The site on this CdiI immunity protein domain-containing protein from Erwiniaceae poses a mixed chemical problem. Methionines and valines lie among aspartates and glutamates, so a binder has to cover greasy side chains without stranding nearby charges away from water. All structures and outcomes here are predictions from a structural model, plausible but untested by experiment.

Target sequence: MDRISISELDNFIGVYFGHDYVMVEPGHEIEPKIQAYIHDMPDANLHALLADIELFLDECDDTEPDFRAHYKGEFAPANWDTTAQAFLARVQERVSAALKNRER

Starting nanobody, numbered sequentially along its chain: EVQLVESGGGLVQPGGSLTLSCAASGSSVSTYAFAWYRQAPGKKRELVAGISPRGSTRYMDSVKGRFTISRDNAKNSVYLQMNSLRAEDTAVYYCAALNPVLTDGSRPKKYWGQGTLVTVSS

Predicted structure:
């Protein structure tokens, strides 16, 4: 494994939950933003997001503090009434379901 | 790279109407989110209206029912219809754009136009 990147996860969080989220999908609820991402993105991005989440979870020592440190100043799960684990699990579930539905 | 050019600003009396236009060039904008911001002298730039790539709209409270944002992707253009204008609507209006779809691995960035002045005065 010569290079490890989670740029799709970083961009997902930065665009849909970061400073300019009101332009992309307004509101302060997580589910509409996940659905907006799924609507906006081609399959390649959805696959990349799932791979990045798996890589993050495999590489972290402790999910909550590691996620919090990585996205410090950008996205704090507690401000969205969730944890990093619950958040990432929900994203995985919704994106995986969307990819399965597109295979038909 | 996207370039944004606003037009349609001018002097109008209270109660009047103006339509602002934002022409985008450099690439197709069908996946872009757009917004109109405004900045009055001595104030911070504030979001006036936004339109998502999916067509969902939002408005600041003071303009709801008076302003309408719309897009025409075939013309690479975004519009702000401003009705029932008031003196407090006087500002430089800026178009902003952001592409949430990342096809080249780059980070999304927000693009700005140079602004168009709207003056509401009798």
């Amino acid at each position: 494994m010569d290079r490890i990147s989670i740029s799709e996860l970083d961009n997902f969080i930065g665009v849909y939950f970061g400073h300019d989220y009101v332009m992309v999908e307004p509101g302060h609820e997580i589910e509409p933003k996940i659905q907006a991402y799924i609507h906006d993105m081609p399959d390649a991005n959805l696959h990349a997001l799932l791979a990045d989440i798996e890589l993050f979870l495999d590489e972290c020592d402790d999910t909550e503090p590691d996620f919090r440190a990585h996205y410090k100043g950008e996205f704090a799960p507690a401000n969205w009434d969730t944890t990093a684990q619950a958040f990432l699990a929900r994203v995985q579930e919704r994106v995986s379901a969307a990819l399965k539905n597109r295979e038909r | 790279e996207v370039q944004l050019v606003e037009s349609g600003g001018g002097l109008v009396q209270p109660g009047g109407s103006l339509t602002l236009s934002c022409a985008a060039s450099g690439s197709s904008v069908s996946t872009y989110a757009f917004a109109w911001y405004r900045q009055a002298p001595g104030k911070k730039r504030e979001l006036v209206a936004g339109i998502s790539p999916r067509g969902s709209t939002r408005y600041m409270d003071s303009v709801k029912g008076r302003f309408t944002i719309s897009r025409d992707n075939a013309k690479n253009s975004v519009y702000l219809q401003m009705n029932s204008l008031r003196a407090e609507d006087t500002a430089v209006y800026y178009c902003a754009a952001l592409n949430p779809v990342l096809t080249d691995g780059s980070r999304p960035k927000k693009y700005w136009g140079q602004g168009t002045l709207v003056t509401v005065s009798s």

The first design swaps A35->F in CDR1 and V101->Y and P108->Q in CDR3, and it underperforms the start in silico. The original residues rest on target M23, M41 and V15, respectively. Larger replacements may crowd these nonpolar contacts, but the model finds no reliable pose to show it.

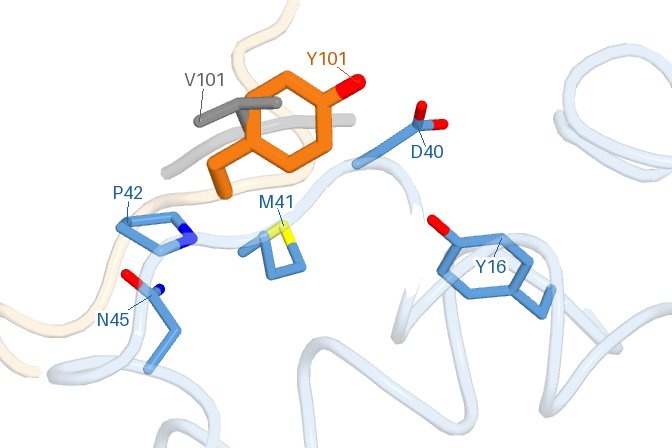
V101->Y is shown near target M41 and P42, with the old side chain gray, the new one orange and target residues blue. In every panel, a dashed line is a polar contact in that particular model; only those that persist from model to model count as bonds in the text.

Combining I51->Q and S52->R in CDR2 with L98->W in CDR3 is expected to reduce affinity. Binder I51 and S52 only graze the target around M23, while L98 lies against target D20 and M23. The variant's placement is too uncertain to blame any one swap, and the start remains the current lead.

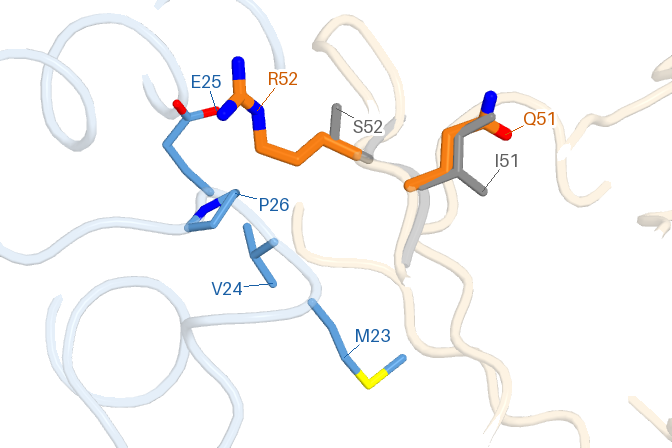
S52->R and I51->Q appear near target M23, V24 and E25, with the variant laid onto the earlier design's pose.

With R58->F in CDR2 and P108->R, the design far outperforms the start in silico and becomes the current lead. F58 keeps the arginine's contacts with target V22 and P26, a nonpolar surface that plausibly suits a ring better. R108 trades target V15 for G14 and a salt bridge to E74, and binder S56 reaches target P26. Either swap could supply the gain.

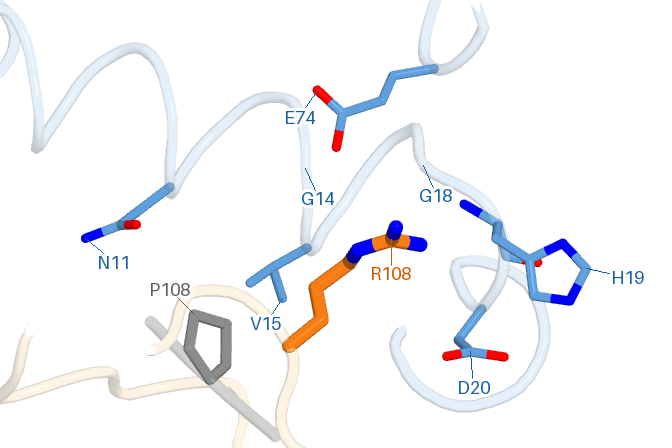
P108->R is shown with target G14, V15 and E74.

Next come F34->V in CDR1, P100->V in CDR3 and the reversal R108->P, together expected to enhance affinity. All three carry forward, along with F58. Where P100 meets target V24, V100 also reaches V15 and D40, perhaps filling the space better. P108 gives up the salt bridge and returns to target V15, binder S106 gains a backbone hydrogen bond to target N11, and V34 stays marginal to the interface.

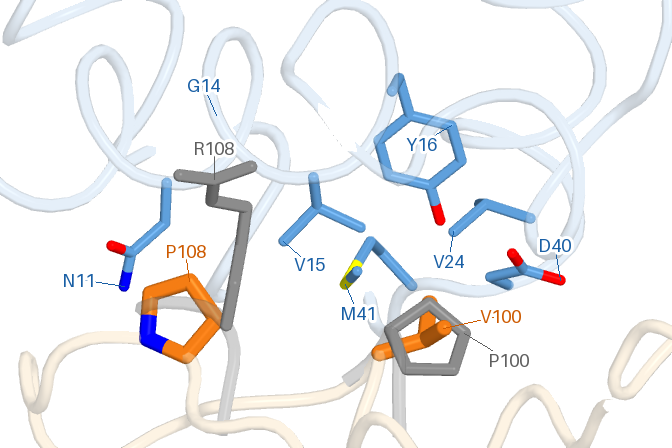
P100->V and R108->P are shown with target V15, V24 and D40.

Swapping F58->Y, V101->I and S106->Y leaves the design about level by the score, so the current lead stays. Y58 and I101 preserve the contacts with target V22, P26 and M41. Y106 loses the hydrogen bond to target N11, which new packing elsewhere in CDR3 may offset.

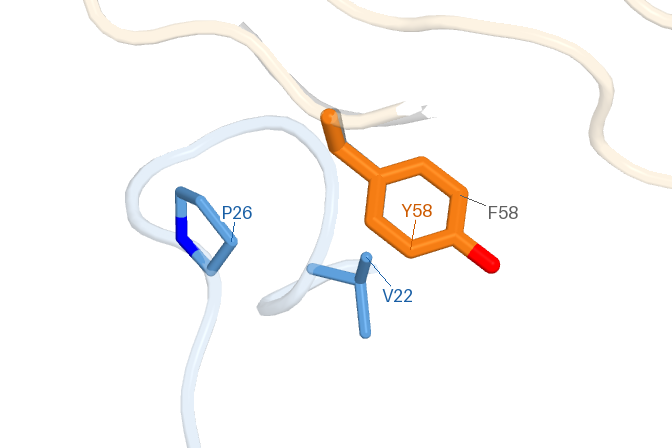
F58->Y is shown beside target V22 and P26.

A design with R54->F in CDR2 and G105->P in CDR3 is far less likely to bind, by the model. R54 forms salt bridges to target E25 and D40 and a hydrogen bond to the V24 backbone, whereas phenylalanine merely rests on D40. Removing a positive charge among acids is a plausible cost, though proline may also distort CDR3, where S106 loses its hydrogen bond.

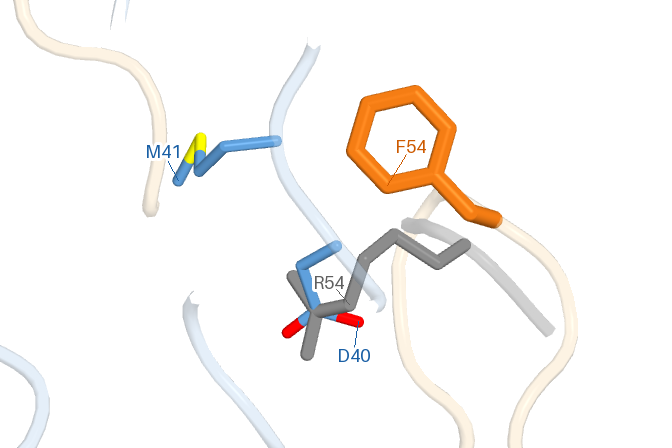
R54->F appears near target D40 and M41, with the old binder laid onto the new pose.

The CDR3 swaps A96->W, V100->T and G105->Q are inferior by the score. W96 gains packing on target D20 and M23, but binder A35 loses M23. Threonine, shaped like valine but polar, keeps target V24 and lets go of V15 and D40, while Q105 only brushes the surface. The added bulk apparently fails to repay these losses.

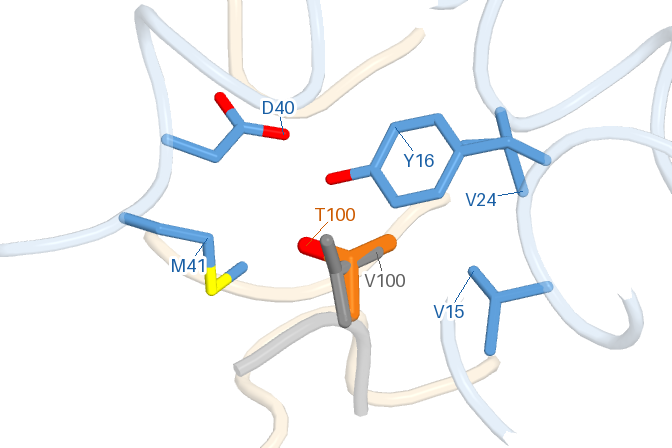
V100->T is shown with target V15, V24 and D40.

Pairing V100->P with K110->L in CDR3 is expected to give a much weaker binder. Proline contacts target Y16 in place of V15, V24 and D40. Leucine exchanges the lysine's salt bridge to target D20 for packing on M23. This design alone cannot separate the two effects.

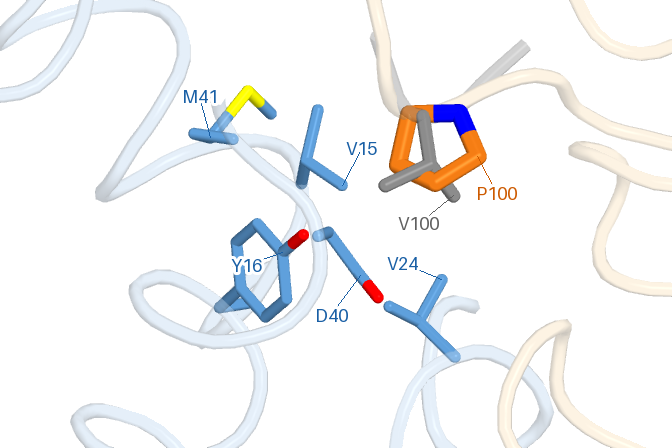
V100->P is shown with target V15, Y16 and V24.

The combination S52->R, V101->I and K110->L outperforms the current lead in silico and replaces it. Where serine hardly reaches the target, R52 lies along V24 and A36 and forms a salt bridge to D40. I101 holds target M41, and binder L110, Y37, L47 and F58 gather on target M23, although binder A33 loses its packing and R54 its bond to the target's backbone. Each swap has already appeared in a design that made no gain, so context seems to matter, and V100->P becomes the likelier cause of the preceding loss.

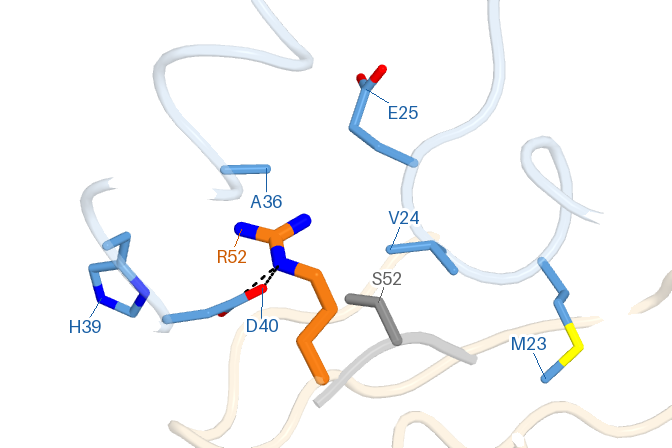
S52->R is shown with target V24, A36 and D40.

Making R52->K and S56->G in CDR2 with L102->V in CDR3 is expected to reduce affinity sharply. Lysine keeps the charge but pairs with target E25, abandoning V24, A36 and D40, which suggests that charge alone is not enough. The shorter V102 also loses its packing on target N11, and G56 has no lasting contact.

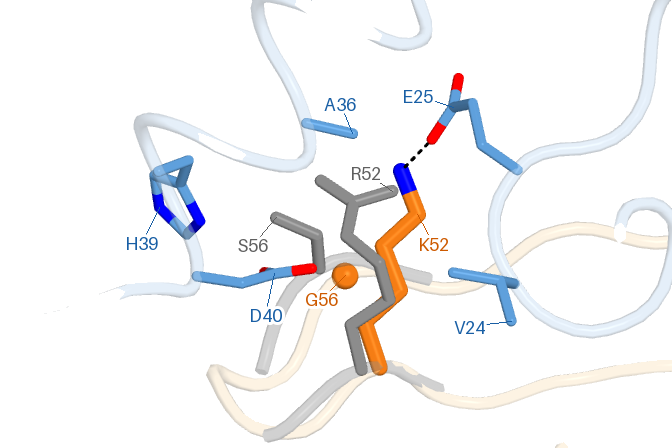
R52->K and S56->G are shown with target E25, H39 and D40.

With F58->M, A96->M and I101->L, the nanobody is far less likely to bind, by the model. In the current lead, F58 covers target M23 and P26, A96 meets M23, and I101 meets M41. All three replacements are nonpolar, so shape may be the issue, but no dependable pose emerges to confirm it.

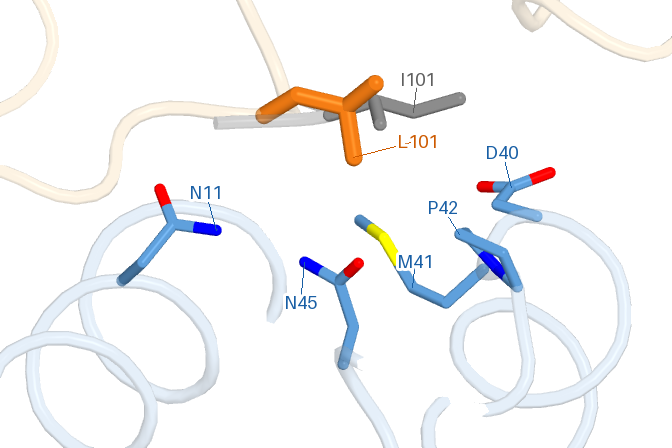
I101->L is shown near target M41 and P42.

The design carrying R54->N, S106->G and P108->G is far inferior by the score. N54 hydrogen-bonds to target D40 but lacks the arginine's packing on H39 and D40. G106 keeps its backbone bond, while G108 nearly leaves target V15 and binder R107 loses its hydrogen bond to target N11. The glycines may make CDR3 too flexible.

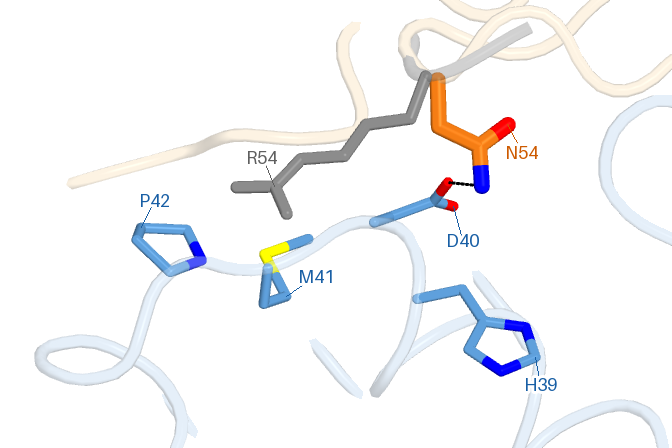
R54->N is shown beside target H39 and D40.

Introducing R52->N, V100->Y and L102->T yields what is expected to be a much weaker binder. The new residues make hydrogen bonds to target V24, D40 and N45, respectively. Yet the R52 salt bridge disappears, and binder L47, F58 and A96 all come off target M23. The new polar contacts seem a poor exchange for that charge pair and nonpolar cover.

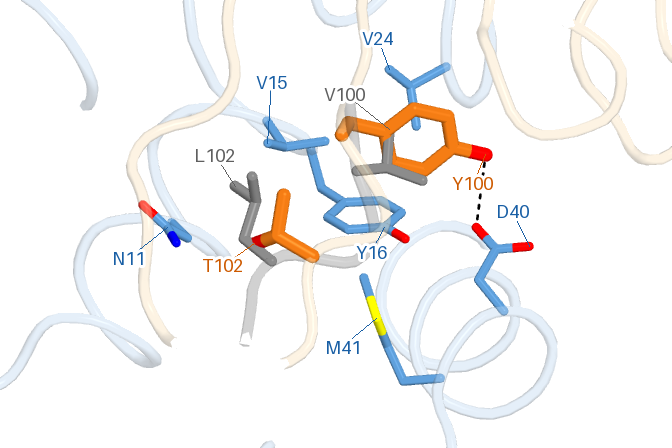
V100->Y and L102->T are shown with target N11, V15, Y16 and D40.

Together, S106->L and P108->T underperform the current lead in silico. T108 retains target V15 and adds G14, but binder positions 106, 107 and 108 all lose bonds or packing to target N11. Loosening the loop's hold on that asparagine probably explains the decline.

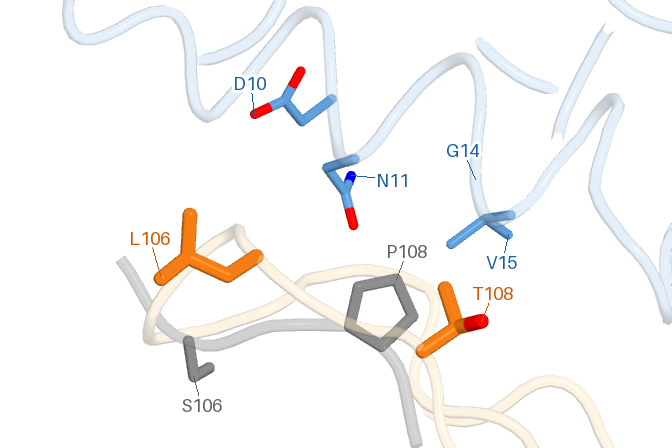
P108->T and S106->L are shown with target D10, N11, G14 and V15.

Swapping P53->K in CDR2 and T103->Y in CDR3 is expected to reduce affinity greatly. Neither position makes much contact before or after, so their own contacts do not explain it. The effect may be indirect: beside the lost proline, binder R52 shifts toward target E25 and stops packing against V24, A36 and D40.

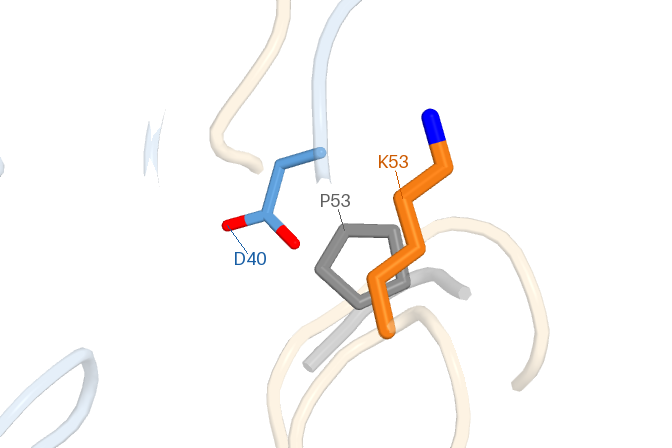
P53->K is shown near target D40.

A design with F58->I, L98->S and V100->L is far inferior by the score. F58 and L98 both cover target M23 in the current lead, and V100 sits on target V15. Smaller side chains at 58 and 98 could expose the methionine, but the model cannot place this variant with confidence.

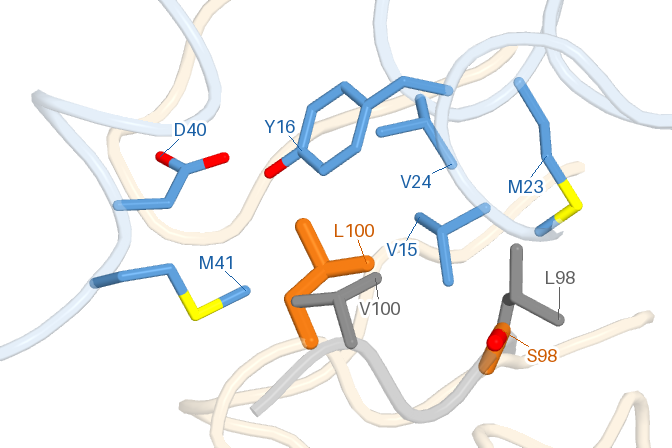
V100->L and L98->S are shown with target V15, M23 and V24.

The best design overall carries F34->V, S52->R, R58->F, P100->V, V101->I and K110->L. It far outperforms the start in silico, and its interface is predicted with confidence.

Final sequence: EVQLVESGGGLVQPGGSLTLSCAASGSSVSTYAVAWYRQAPGKKRELVAGIRPRGSTFYMDSVKGRFTISRDNAKNSVYLQMNSLRAEDTAVYYCAALNVILTDGSRPKLYWGQGTLVTVSS

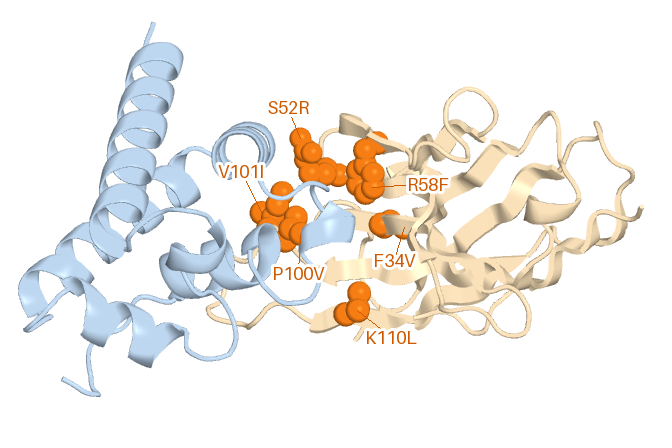
The whole final complex is shown with the target pale blue, the binder pale orange and the side chains that differ from the start as orange spheres.

The predictions favor a largely nonpolar enclosure for target M23, built from binder A35, Y37, L47, F58, A96, L98 and L110, with an aromatic ring at 58 that also covers target P26. They favor valine at binder 100 against target V15, and isoleucine or valine at 101 against target M41. Around target D40, they prefer arginines at binder 52 and 54, which offer long packing surfaces as well as charge, with P53 between them. Target N11 is best served by binder L102, S106, R107 and P108, with R107 also pairing with target E74.

Because the swaps come in groups, these single-position preferences remain inferences. On that footing, the predictions argue against bulky residues at binder 35 and 96, replacing the CDR2 arginines or P53, adding glycines to CDR3, and gaining hydrogen bonds at the price of uncovering target M23.